A phenylalanine on one of the target's helices sat amid leucines, a valine and an isoleucine, forming an oily patch bordered by charged side chains. The target was a DUF7768 domain-containing protein from Oscillospiraceae, possibly a single domain of it, and the binder was a 66-residue miniprotein that laid two helices across this patch.

Target: MNKNILMSSFEAEMTMKLLNYNRTFRKAYICSPLKAPTVNEFFKNIELARCYVNYATEHMCVYGKAPHAVLPTILGDNSPAERALALEFGLKLLEQCDILYVCGNRISEGMKGEIGKAASLGMPIVVFDEELFVTVKKIATANGAPKQQVSLDLKHTALSSVDPDSFIDRMVSADD

Starting binder: MDYRLKEEIRELYELLEEDFPGIPEIPFKIEDINEDDYPEALKELKKIMKEYLKKSKKKDEERKNN

The two are predicted to dock like this:
């Protein structure tokens, strides 16, 4: 078999994915905290996840996806089996995404799993909090990612905010 | 009125329809249900999620054993 044909076919596929990336929005998996010691913090984390989705979708040319902003409000209190269902479904969505956005200002145990999965899939991982960057790189490299797979984005540090009110646009000043 | 539950069901419905190719057919349209239907609609969506994950787990195990 001619290996050059196989490499050319793979290269053509990767080129088409890059062209589509430049012309269509990527799916960005929003990786952010959920579990919390209090009900108020739990729902605040869900609200923040929705804020991160909206911000990324509006300002970063991506389709933000956060199954943890949807599934736990419906499944979270019913049983351990339903919680497992929500987590497994979230990981299946992650497998279909193009990039992982590590949002917020801390790394939870669930987030470590998502970062590790993204790393093993070869998915780009973006961090928005400078203090988390080293930790996220450690988790990703422990799961086989080269260093370049994790990047720090200081232009969109809004995604590191833990105050939902910081996302309310009360002024008509949005730029195109 | 429980507008949060309605919104959450809609979000789950759209997530399943838009982001999970191969999802089993959802046997209702979101615009056709009303407030009295919400518990049954949620139950049906959970059933579909479980069916999808069973198929997906089977497929992953078959790949691993290849």

Every structure and outcome here came from computational prediction, and none was confirmed by experiment.

## Round 1: E8D

Glu8, on the binder's first helix, rested against target Thr73 and Ile74. The model suggested that E8D raised affinity, making this the running best. Asp8 kept Ile74, hydrogen-bonded to Thr73 and took over the salt bridge to target Arg50 from binder Glu11. The shorter side chain probably placed its carboxylate better between these polar partners.

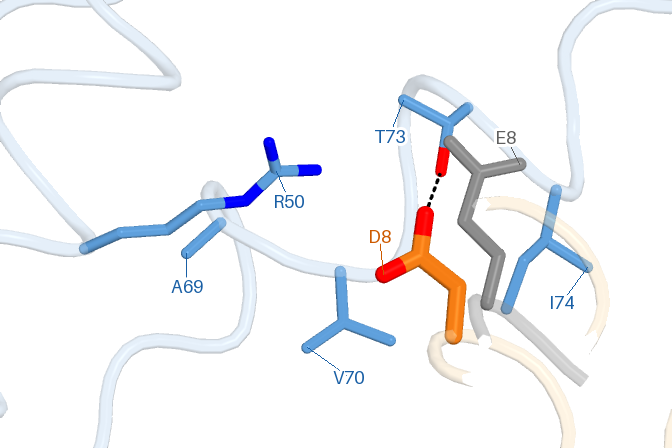
E8D beside target Arg50, Thr73 and Ile74, with the old side chain gray, the new one orange and target residues blue. These views use one predicted model apiece and draw its polar contacts as dashes; the description keeps to bonds found in a majority of the models.

## Round 2: R4E/D19N

On the first helix, Arg4 lay against the like-charged target Arg50, while Asp19 formed salt bridges with target Lys27 and Lys65. The predicted effect of R4E/D19N was an impairment, and the pair was dropped. Glu4 found no steady partner, and Asn19 offered the lysines only hydrogen bonds. Losing the charge pairs was a plausible cost, though neither swap was tested alone.

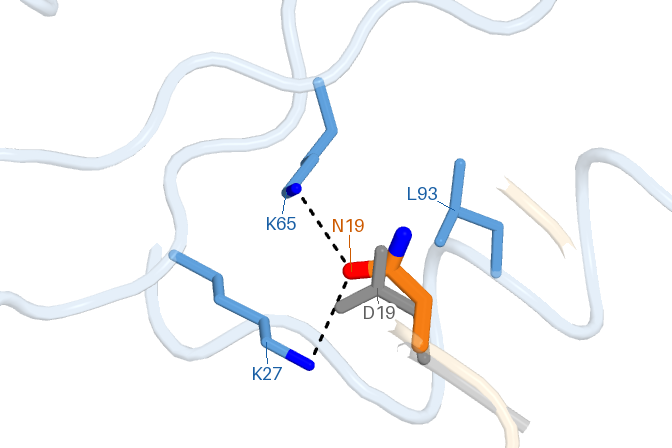
D19N with target Lys27, Lys65 and Leu93.

## Round 3: E18D/G22E

Glu18, late in the first helix, grazed target Lys27 and Lys65, and Gly22 in the following loop had no steady contact. After E18D/G22E, the binder was predicted to bind more tightly, and both swaps stayed. Asp18 only brushed Lys27 and Glu22 had no partner, although binder Phe20 now reached target Gln96. These contacts hardly explained the gain.

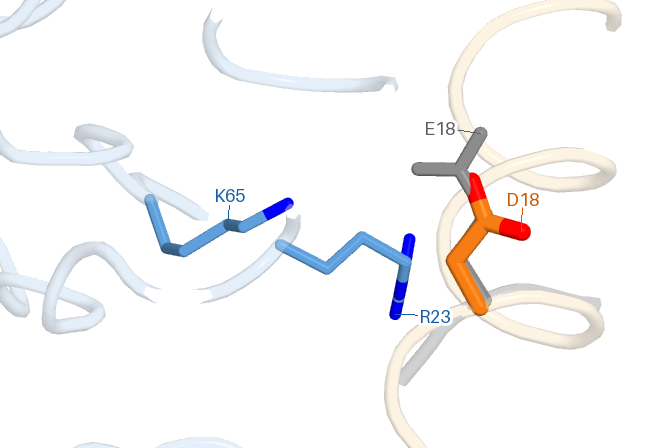
E18D with target Arg23 and Lys65.

## Round 4: R4L/K50V

Arg4 touched target Arg50, and Lys50, on the second helix, leaned on target Leu85. The model put affinity far lower with R4L/K50V, so the running best stood. Leu4 made no steady contact, Val50 still met Leu85, and binder Leu5 lost target Ile74. Valine suits helices poorly, which may have mattered, but either swap could have been responsible.

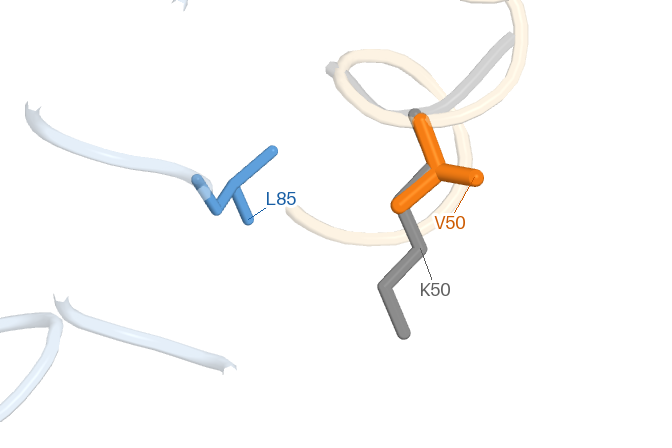
K50V near target Leu85, with the old binder laid onto the new pose.

## Round 5: L15N

Leu15, on the first helix, packed against target Leu93. L15N brought a probable impairment and was discarded. Asn15 merely skimmed target Lys65, suggesting that a short polar group could not replace a hydrocarbon on the oily patch.

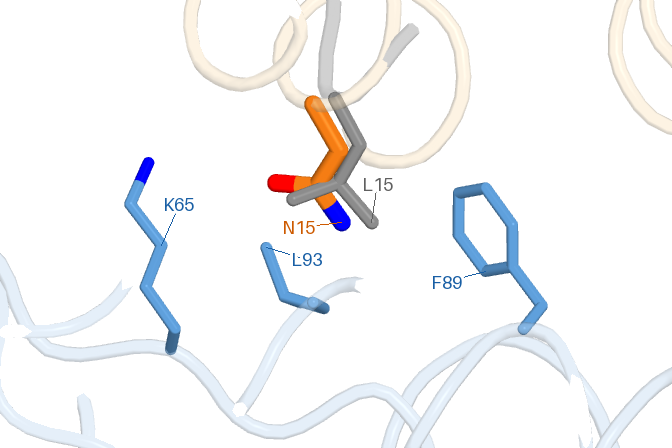
L15N with target Lys65, Phe89 and Leu93.

## Round 6: K50N

Binder Lys50, resting on target Leu85, now changed alone. After K50N, predicted binding was far looser, and lysine was retained. Asn50 still touched Leu85, but binder Leu5 again lost target Ile74. Asparagine and valine are both shorter than lysine, uncharged and less comfortable in helices, so one cause might have underlain both results.

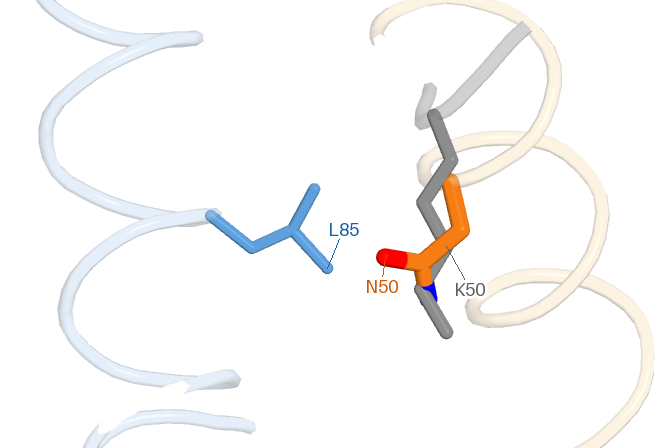
K50N beside target Leu85.

## Round 7: L12V/D60A

Leu12 on the first helix contacted target Ile74, and Asp60 on the second paired with target Lys92. The model suggested that L12V/D60A cut affinity sharply, and neither was kept. Val12 touched target Val70 and Ile74, Ala60 lost the salt bridge, and binder Asp8 lost its hydrogen bond to target Thr73. Altered packing, the missing charge or both could have been the cause.

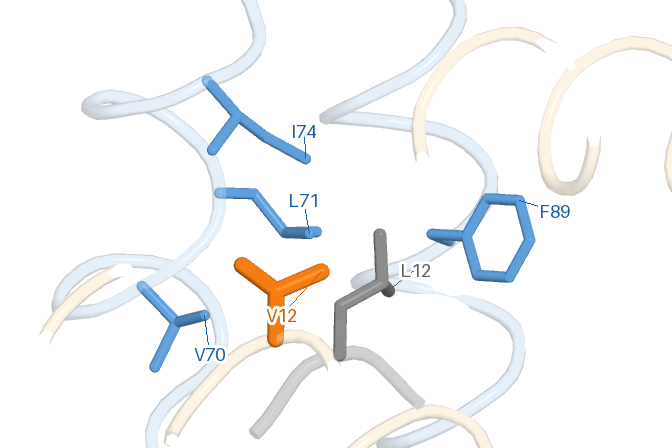
L12V among target Val70, Leu71, Ile74 and Phe89.

## Round 8: D19L/F20W

Binder Asp19 bridged target Lys27 and Lys65, while the loop residue Phe20 lay on target Phe89, Lys92, Leu93 and Gln96. D19L/F20W gave a large predicted impairment and was set aside. Leu19 took over Phe20's partners, leaving Trp20 without steady contact. As in round 2, removing the charge at 19 accompanied a setback, but the bulky tryptophan was also suspect.

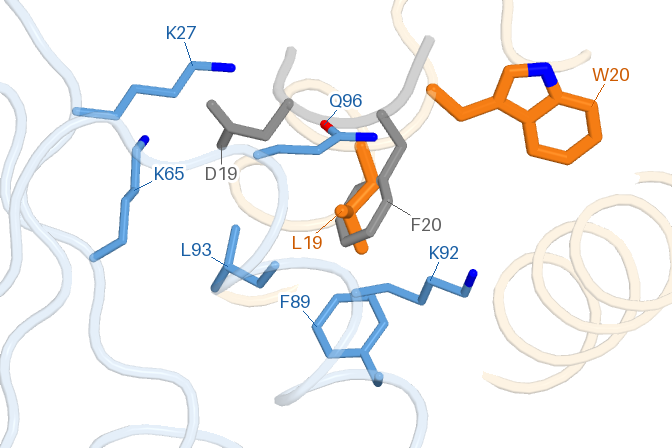
D19L/F20W with target Lys27, Lys65, Phe89, Lys92, Leu93 and Gln96.

## Round 9: L15M

Binder Leu15 still rested on target Leu93. After L15M, the binder was expected to hold more tightly, and it became the running best. Met15 reached target Val70 and Phe89. Unlike asparagine, methionine preserved the oily character, and its longer, flexible chain probably fitted the patch better than leucine.

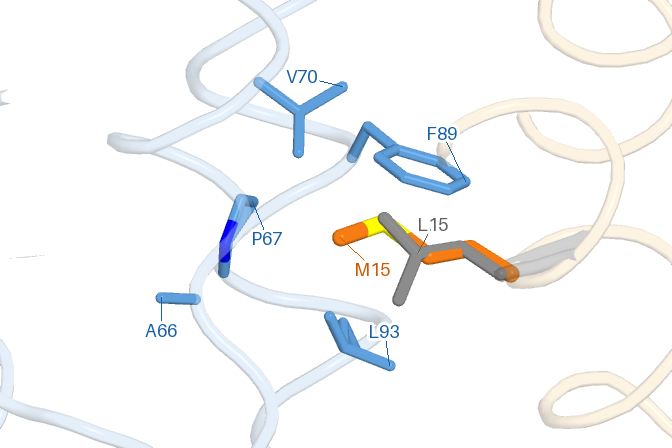
L15M near target Val70, Phe89 and Leu93, with the old binder laid onto the new pose.

## Round 10: M15E/Y52P

Met15 contacted target Val70 and Phe89, while Tyr52 on the second helix barely reached target Lys92 and Gln96. The model indicated far lower affinity for M15E/Y52P, which was rejected. The binder could not be placed reliably, so no new contacts could be read. A charge on the oily patch and a proline within a helix were both plausible causes.

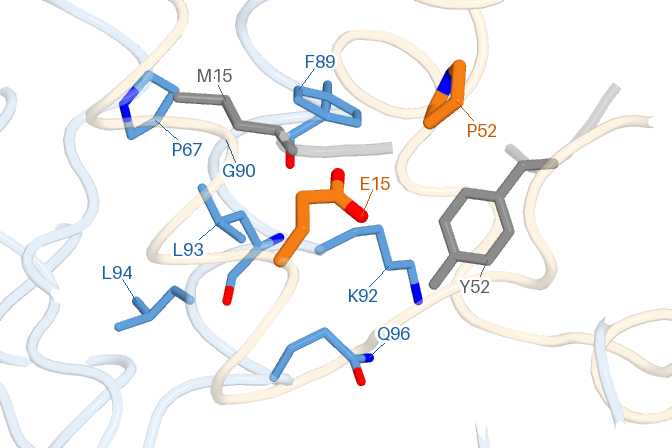
M15E/Y52P near target Phe89, Lys92, Leu93 and Gln96, with the variant laid onto the earlier design's pose.

## Round 11: L12P/L16P

Binder Leu12 lay against target Ile74 and Phe89, and Leu16, one turn along, also met Phe89. For L12P/L16P the prediction was a severe impairment, and both leucines stayed. The binder's position was again uncertain. Proline lacks the backbone amide hydrogen that helices depend on, so two probably disrupted the first helix.

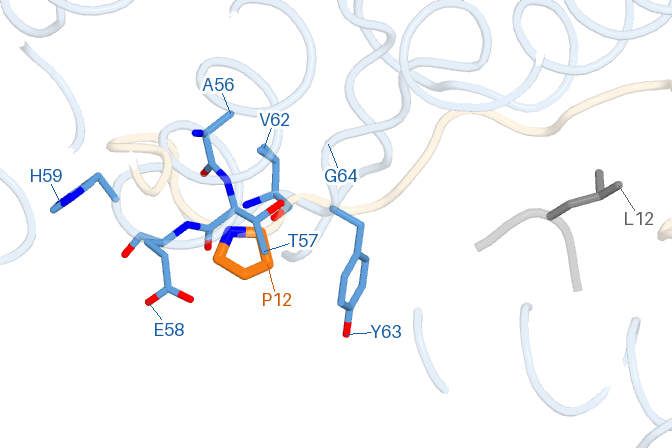
L12P near target Ala56 to His59 and Val62 to Gly64, with the variant laid onto the earlier design's pose.

## Round 12: E17K/S56A

Glu17 on the first helix had no steady partner, and Ser56 on the second hydrogen-bonded to target Lys92. After E17K/S56A, the binder was predicted to bind about as before, and the running best was unchanged. Lys17 stayed free, while Ala56 touched Lys92 without the hydrogen bond, which therefore seemed dispensable.

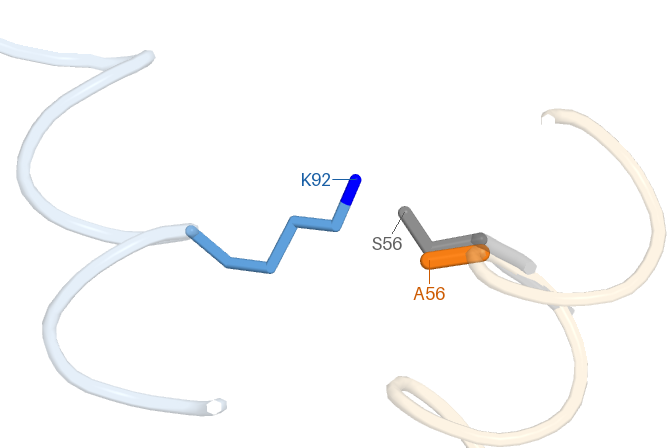
S56A beside target Lys92.

## Round 13: L45I

Leu45, on the second helix, made no steady contact with the target. The model suggested that L45I left affinity far lower, and it was abandoned. Ile45 made no contact either, but the binder shifted, pulling its Arg4, Leu5 and Asp8 off target Arg50, Ile74 and Val70, respectively. Branching near the backbone may have disturbed the binder's own packing.

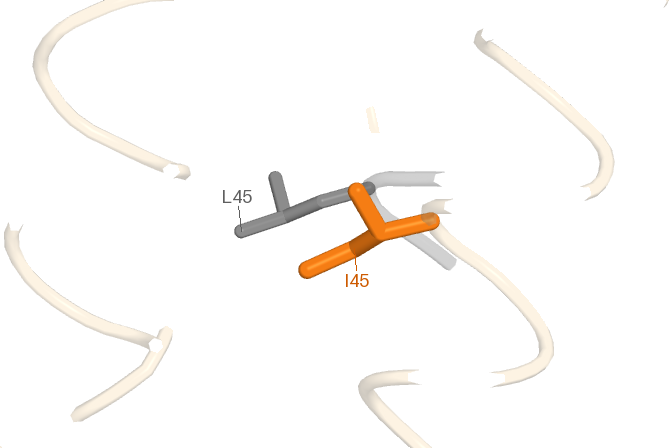
L45I, with no target residue close enough to draw.

## Round 14: D8E/L42F

Binder Asp8 engaged target Arg50, Val70 and Thr73, and Leu42 on the second helix touched target Ile74. D8E/L42F meant a large computed impairment and was not adopted. The binder moved, Glu8 kept Thr73 but ceded Arg50 to binder Glu11, and Phe42 still met Ile74. Undoing round 1 probably contributed, though the ring's share was unknown.

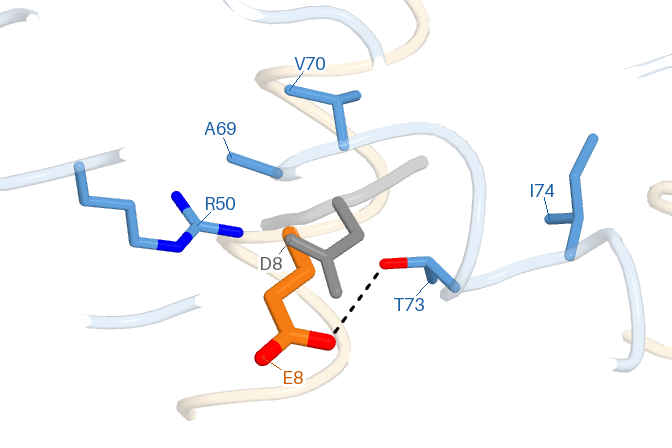
D8E with target Arg50, Val70, Thr73 and Ile74.

## Round 15: L42R/S56A

Binder Leu42 contacted target Ile74, and Ser56 hydrogen-bonded to target Lys92. After L42R/S56A, predicted binding was tighter, and both swaps joined the running best. In a shifted pose, Arg42 packed against target Ile74 and Leu75 and hydrogen-bonded to their backbone, while Ala56 kept touching Lys92. Arginine suits the exposed carbonyls at a helix end, and round 12 hinted that S56A did little, but L42R was never tested alone.

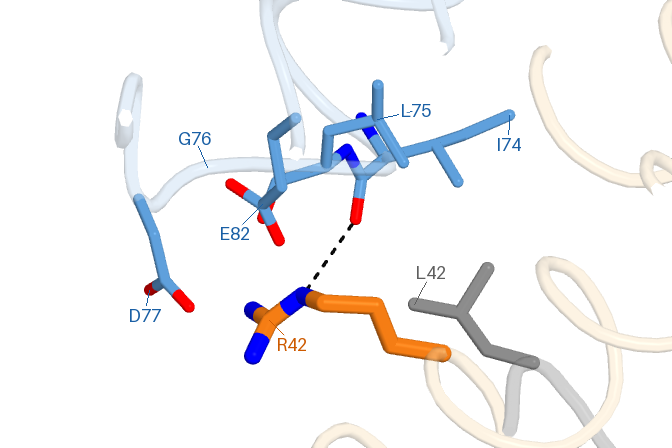
L42R with target Ile74, Leu75, Gly76, Asp77 and Glu82.

## Round 16: L16M/K57E

Leu16 on the first helix rested on target Phe89, and Lys57 on the second formed a salt bridge with target Glu88. The model suggested that L16M/K57E raised affinity, and both were kept. Met16 stayed on Phe89, Glu57 faced the like-charged Glu88, and binder Arg42 lost its hydrogen bond to target Leu75. Methionine may have fitted the ring better, but the contacts did not explain the gain.

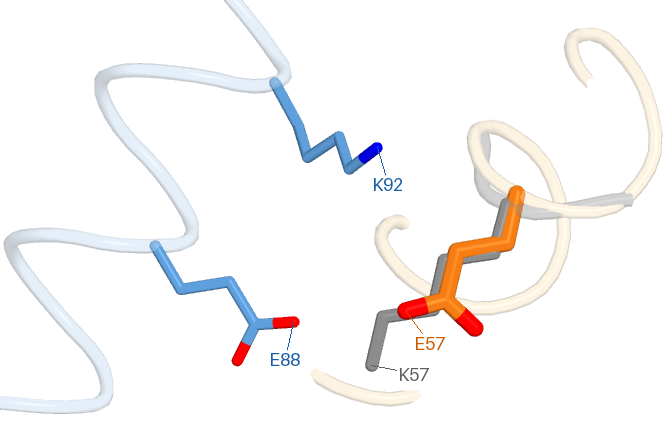
K57E with target Glu88 and Lys92.

## The resulting design

The overall best carried E8D/L15M/L16M/E18D/G22E/L42R/S56A/K57E. It was predicted to bind far better than the starting binder, with a confidently modelled interface.

Final binder: MDYRLKEDIRELYEMMEDDFPEIPEIPFKIEDINEDDYPEARKELKKIMKEYLKKAEKKDEERKNN

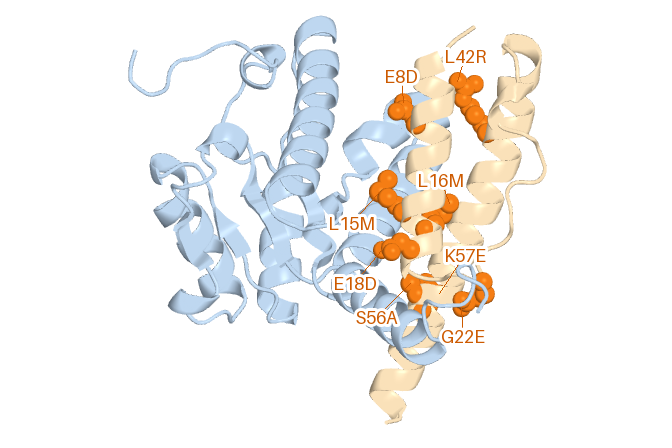
The final complex, with the target pale blue, the binder pale orange and side chains that differ from the start as orange spheres.

## What the target asked of a binder

The predictions favored hydrophobic side chains at binder positions 12, 15, 16, 49 and 53, covering target Val70, Leu71, Ile74, Leu85, Phe89 and Leu93. Methionine did best among the residues tried at 15.

Around this patch, they favored a short acid at 8 for target Arg50 and Thr73. With less direct evidence, they supported acids at 18 and 19 for target Lys27 and Lys65, an acid at 60 for target Lys92, and arginine at 42 for the backbone of target Ile74. Binder Lys46 paired with target Glu82 but was never varied.

The predictions also favored keeping binder Leu45 and Lys50, despite their sparse contacts with the target. They argued against polar residues at 15, prolines within the helices, and assuming that a conservative swap away from the interface was harmless.